# Fitting a nanobody to the reductase BmoB

How do you grip a surface that mixes charged side chains with small, nonpolar ones? That is the problem posed by this site on BmoB, the reductase subunit of glycine betaine monooxygenase from Chromohalobacter israelensis. Arginines and acidic residues share it with loops rich in glycine and proline, and a binder must compensate each polar group that it strips of water.

The target sequence: MTQNFFNPVTTQTWTNGRHNVRCVKVIQETWDVRTFCFMADQPVLFFFKPGQFVTLELEIDGEAVMRSYTISSSPSVPYSFSITVKRLPDGRVSNWLHENLQVGSELVVHGPVGDFNVIDYPADKVLMLSGGVGVTPLMSMTRWFFDTNANVDLQFVHSARTPRDIIFHRELEHIFSRIPDFRLHIVCERGDESGEPWAGFRGYLAQAMLELMVPDYLEREIFCCGPTPYMKAVKQVLKSNGFDMSHYHEESFGATPADVRADVEELAEQAEAEMEAVDTADMLQVEFSNSGKSIRIMPEETVHAAAAKLGLHIPKACGMGICGTCKVKKLAGEVTMEHNGGITEEDEADGYILSCCSTPKSHVAIEF

The starting nanobody, 120 residues long: EVQLVESGGRLVRTGGSLRLSCAASGFTFDYYSMSWFRQAPGKEREVVADINWESGYTWHADFVKGRFTISRDNAKNTVYLQMNSLKPEDTAVYYCAREDSEHFGEYDHWGQGTQVTVSS

All structures and binding changes here come from computation, not experiment. Residues are numbered sequentially along each chain, without an antibody numbering scheme.

In the starting model, the binder's CDR1 loop lies by target P89, D90 and R161. CDR2 meets target E189, R190, Y204 and P229, while CDR3 reaches from target R67 to the stretch C225–T228. A script makes each design by mutating the best one so far, the parent sequence.

## 1. I51V and F104N

What is the predicted effect of I51V with F104N on binding?

Result: None. Binder residue 51 grazes target P229 either way. Binder F104 rests against target G134, C225, G226 and P227, whereas asparagine forms a backbone hydrogen bond with target G254. The nanobody shifts and finds framework contacts, which may offset the lost packing. The parent stays.

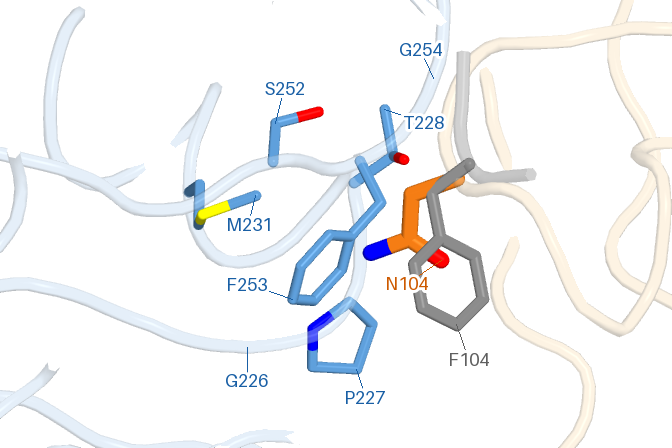
F104N near target G226, P227 and G254, with the old binder overlaid on the new pose, the old side chain gray, the new one orange and target residues blue. The close-ups each come from a single predicted structure, whose polar contacts are dashed; the text follows the consensus of the predictions, so the two can differ.

## 2. N52S, E54D and S55T

Do N52S, E54D and S55T compromise recognition of the target?

Result: No, predicted recognition improves greatly. Binder S52 still sits against target P229, and residue 55 has no lasting contact before or after. The shorter acid at 54 gives up a salt bridge to target R161, keeps one to R190 and hydrogen-bonds to Y204. Nearby, binder W53 trades target P227 for R190, and the backbone of binder Y31 bonds to target R161.

Shorter side chains may let CDR2 settle against this charged patch, though no single mutation can be credited. All three carry forward.

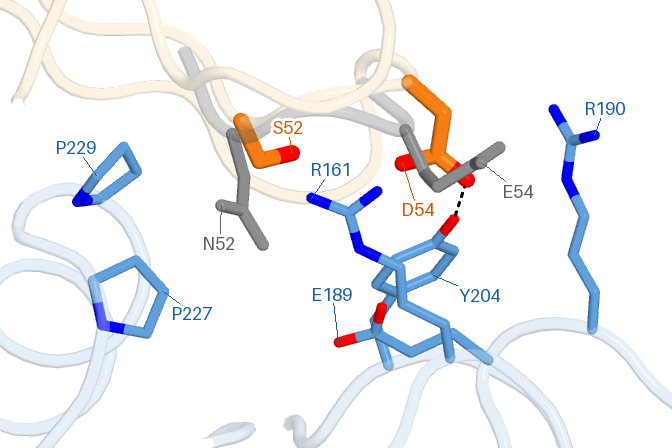
E54D and N52S, with target R161, E189, R190, Y204 and P229.

## 3. W53Y

Would the nanobody bind better or worse after W53Y?

Result: Much worse, the prediction says. Binder W53 lies against target R161 and R190 and hydrogen-bonds to E189. Tyrosine retains only the R161 contact. Tryptophan's broad ring suits flat arginine groups while its NH can serve an acid, so losing that combination plausibly explains the drop. The mutation is discarded.

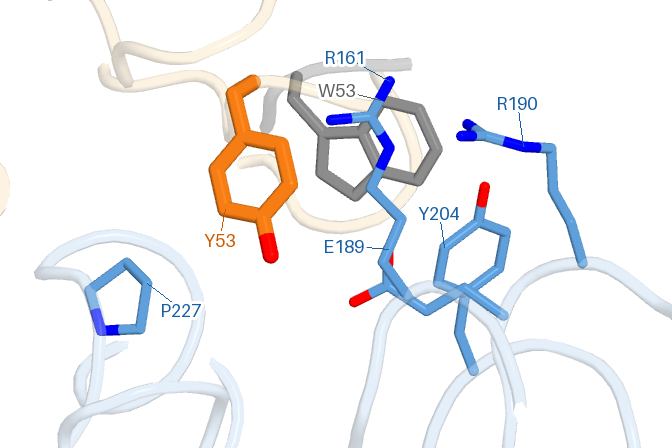
W53Y beside target R161, E189 and R190.

## 4. W53Y and S101A

Does W53Y with S101A outperform the parent sequence?

Result: No, they are predicted to bind alike. This time binder Y53 reaches target E189 with a hydrogen bond, which may explain why it is tolerated. Binder residue 101 touches target L88 as either serine or alanine, so its contacts do not reveal how it offsets W53Y. Neither mutation is kept.

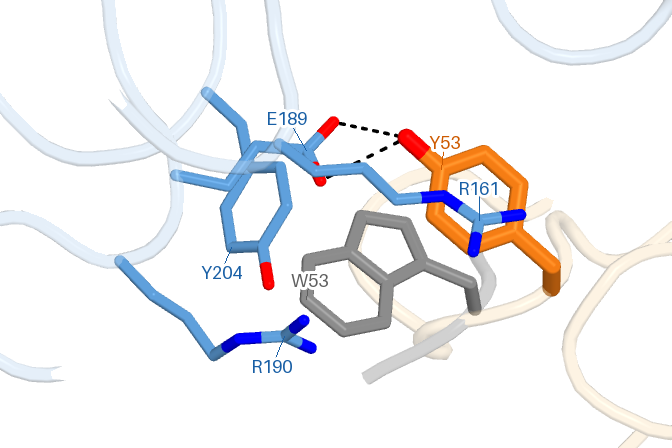
W53Y in the S101A design, with target R161, E189, R190 and Y204.

## 5. T58V

Does T58V improve binding, or is it a liability?

Result: Neither; it is computed to be neutral. Valine replaces a hydroxyl with a methyl at a CDR2 position that makes no stable contact with the target. Contacts elsewhere shuffle, including loss of the salt bridge from binder D54 to target R190, without net effect. The parent is unchanged.

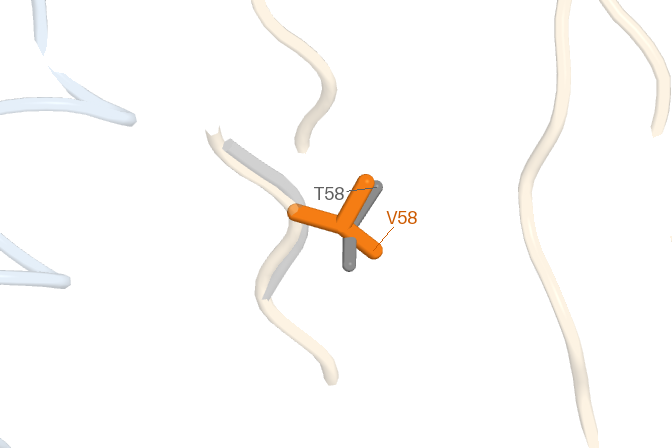
T58V, with the old binder overlaid on the new pose and no target residue close enough to draw.

## 6. Y31F, T55S and G105N

What verdict describes the predicted effect of Y31F, T55S and G105N on binding?

Result: Improvement, though slight. Binder F31 keeps tyrosine's packing against target P89 and its backbone bond to R161. Binder residue 55 returns to serine, still without a steady partner, and N105 preserves a backbone bond to target T228. Binder E102 gains a hydrogen bond to the backbone of target K86, but the contacts single out none of the mutations. This design becomes the parent.

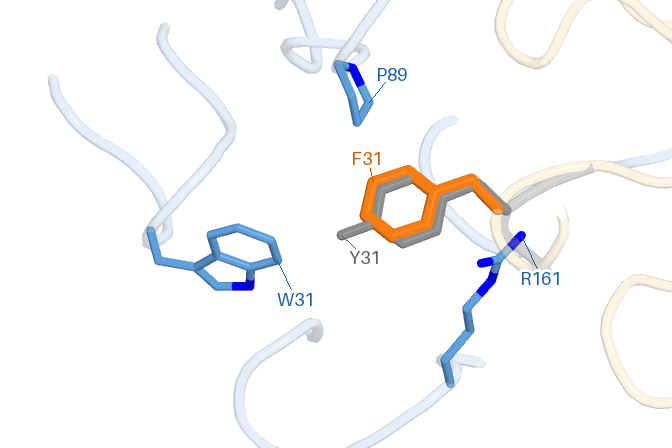
Y31F among target W31, P89 and R161.

## 7. T58V

Does T58V compromise recognition in this updated parent?

Result: No, modelled recognition is unaffected. Binder residue 58 again has no regular target partner. Binder F31 picks up target K86 and L88, while binder E102 loses its bond to target K86. The mutation is not adopted here.

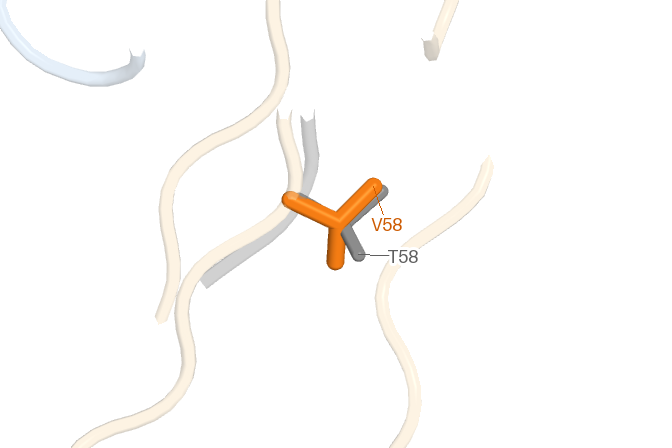
T58V, with no target residue near enough to show.

## 8. F104Q

Is binding expected to be better or worse after F104Q?

Result: Far worse. Binder F104 covers target V133, G134, C225, G226 and P227, a patch of small residues suited to a flat, nonpolar ring. Glutamine keeps P227 but turns toward target S252 and F253, bonding to the backbones of G226 and F253. The pose moves, and binder E99 loses its bond to the backbone of target T228.

The new hydrogen bonds apparently cannot repay these losses. Since asparagine is tolerated alongside I51V in design 1, the cost of losing the ring may depend on how the nanobody resettles. F104 stays.

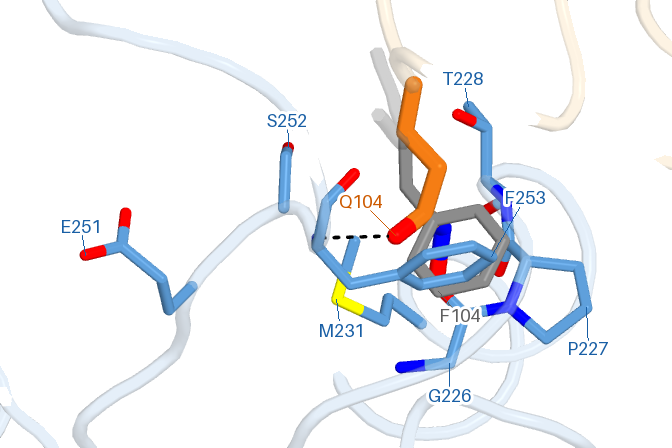
F104Q near target G226, P227, S252 and F253.

## 9. W53V

Does the W53V design outperform the parent at binding?

Result: No, it is predicted to underperform by a wide margin. Valine is short and has no side-chain hydrogen-bond donor, and binder residue 53 loses its hold on target R161, E189 and R190. The nanobody shifts, and the backbones of binder D30 and F31 release target R161, suggesting that the large ring also helps position CDR1. W53 is retained.

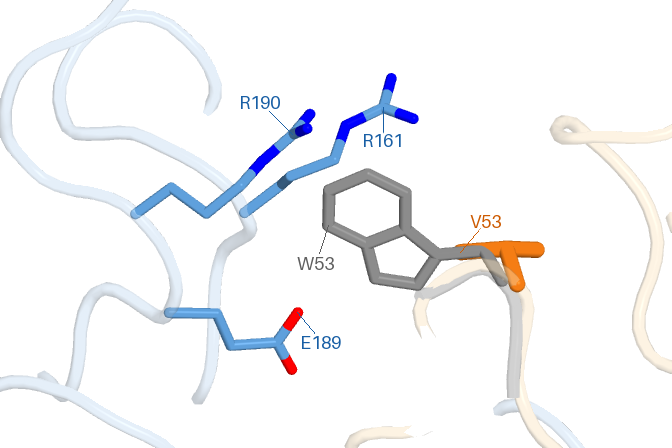
W53V with target R161, E189 and R190.

## 10. T58V and N105S

Does pairing T58V with N105S improve binding, or is it a liability?

Result: It slightly improves predicted binding. Binder S105 keeps the backbone bond to target T228 and adds a hydrogen bond through its hydroxyl. Binder V58 remains out of steady contact. Because T58V alone is neutral on this same parent, serine is the likelier cause. Both mutations carry forward.

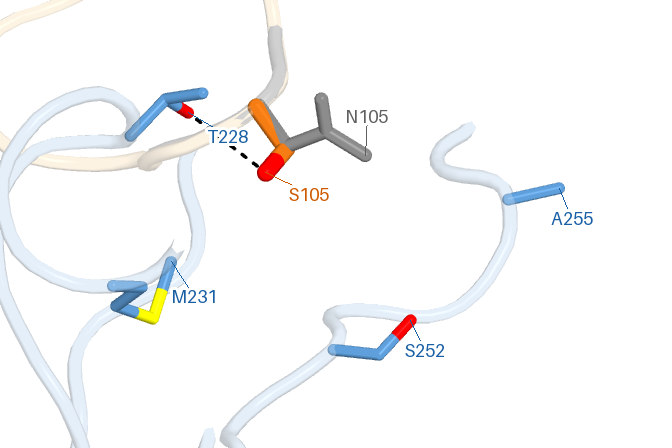
N105S beside target T228, M231, S252 and A255.

## 11. S35G, A61K and S105G

What change in binding is computed for S35G, A61K and S105G?

Result: None. Binder positions 35 and 61 have no persistent target contacts in either form. Glycine at 105 loses the side-chain bond to target T228 but keeps the backbone one. The hydroxyl may be worth little, or new contacts from binder E44 and W110 may compensate. The parent stands.

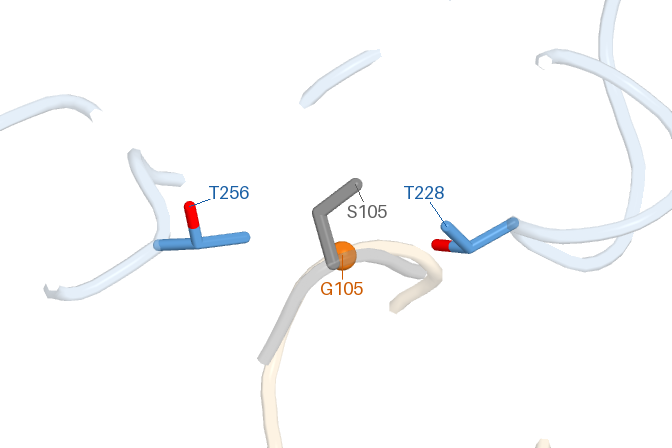
S105G near target T228 and T256, with the old binder overlaid on the new pose.

## 12. F31Y

Does F31Y compromise recognition of the target?

Result: No, recognition is expected to be unaffected. Binder Y31 leaves target P89 for K86 and L88, and hydrogen-bonds to target D32 and the backbone of R87. Such bonds replace ones to water, which may be why they bring no net gain. The parent keeps F31.

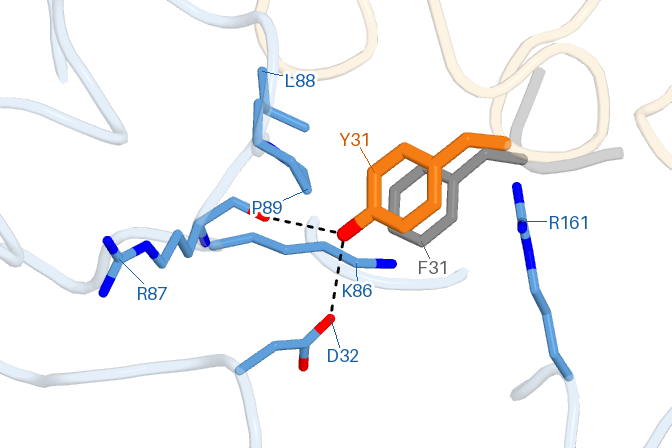
F31Y among target D32, K86, R87, L88 and P89.

## 13. F31Y and W53Y

Would the nanobody bind better or worse with both F31Y and W53Y?

Result: Neither; predicted binding is similar. Binder Y31 hydrogen-bonds to target D32 and K86. Binder Y53 now reproduces tryptophan's contacts, lying against target R161 and R190 and bonding to E189. As in design 4, tyrosine is tolerated where that bond survives. Neither mutation is carried forward.

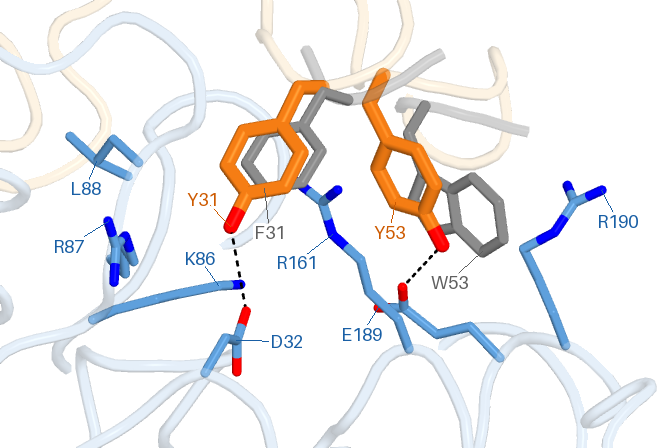
F31Y and W53Y, with target D32, K86, R161, E189 and R190.

## 14. I51Y and E102W

Does the design with I51Y and E102W outperform the parent?

Result: No, its predicted binding is far worse. In the parent, binder I51 only brushes target P229, while binder E102 forms a salt bridge with target R67 and hydrogen bonds with Y69 and the K86 backbone. The mutant cannot be placed reliably, so its contacts are unknown. Losing the charge or adding bulk at either position could be responsible. Both mutations are dropped.

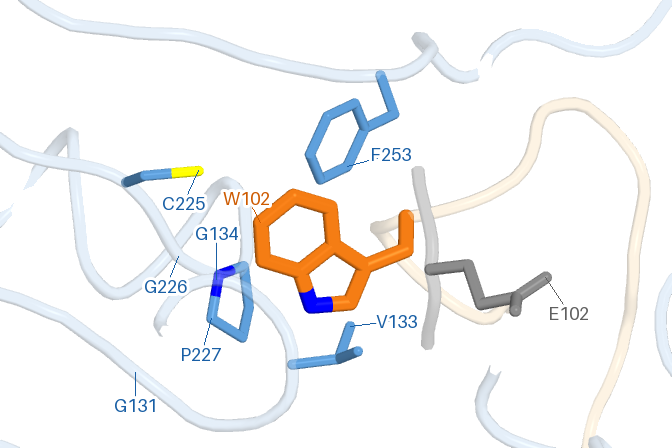
E102W, with target V133, G134, C225, P227 and F253.

## What the predictions favor

The best design overall is design 10, which differs from the start by Y31F, N52S, E54D, T58V and G105S. It is predicted to bind far better than the starting nanobody, with a confidently modelled interface.

Its sequence: EVQLVESGGRLVRTGGSLRLSCAASGFTFDFYSMSWFRQAPGKEREVVADISWDSGYVWHADFVKGRFTISRDNAKNTVYLQMNSLKPEDTAVYYCAREDSEHFSEYDHWGQGTQVTVSS

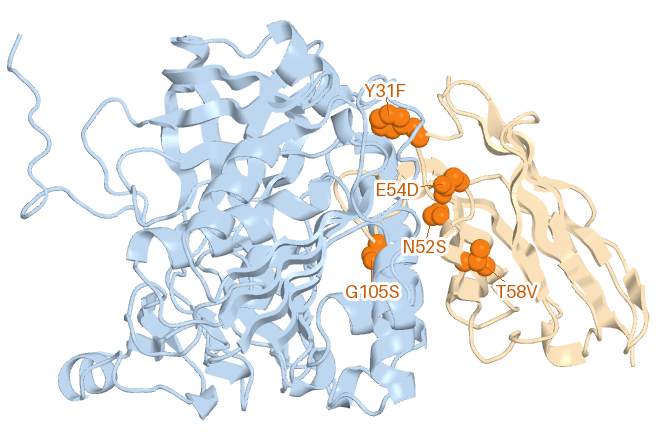
The final complex, with the target pale blue, the binder pale orange and side chains that differ from the start as orange spheres.

At the charged patch of target R161, E189 and R190, the predictions favor an aromatic hydrogen-bond donor at binder position 53. Tryptophan is the dependable choice, while tyrosine works only with certain accompanying mutations. The compact binder residues S52 and D54 flank it, both from the combination that gives the largest gain.

In CDR3, the models favor phenylalanine at 104 against the target's glycine-rich patch and, modestly, serine at 105 beside target T228. The best design also retains binder D100 and E102 against target R67, binder R98 against target D90, and binder Y57 against target Y204 and P229, though none is tested alone. Binder position 31 accepts phenylalanine or tyrosine, and 58 accepts threonine or valine.

The predictions argue against valine at 53, glutamine at 104 and the bulky pair I51Y and E102W. Extra hydrogen bonds do not reliably improve computed binding here, especially when they come at the expense of aromatic packing.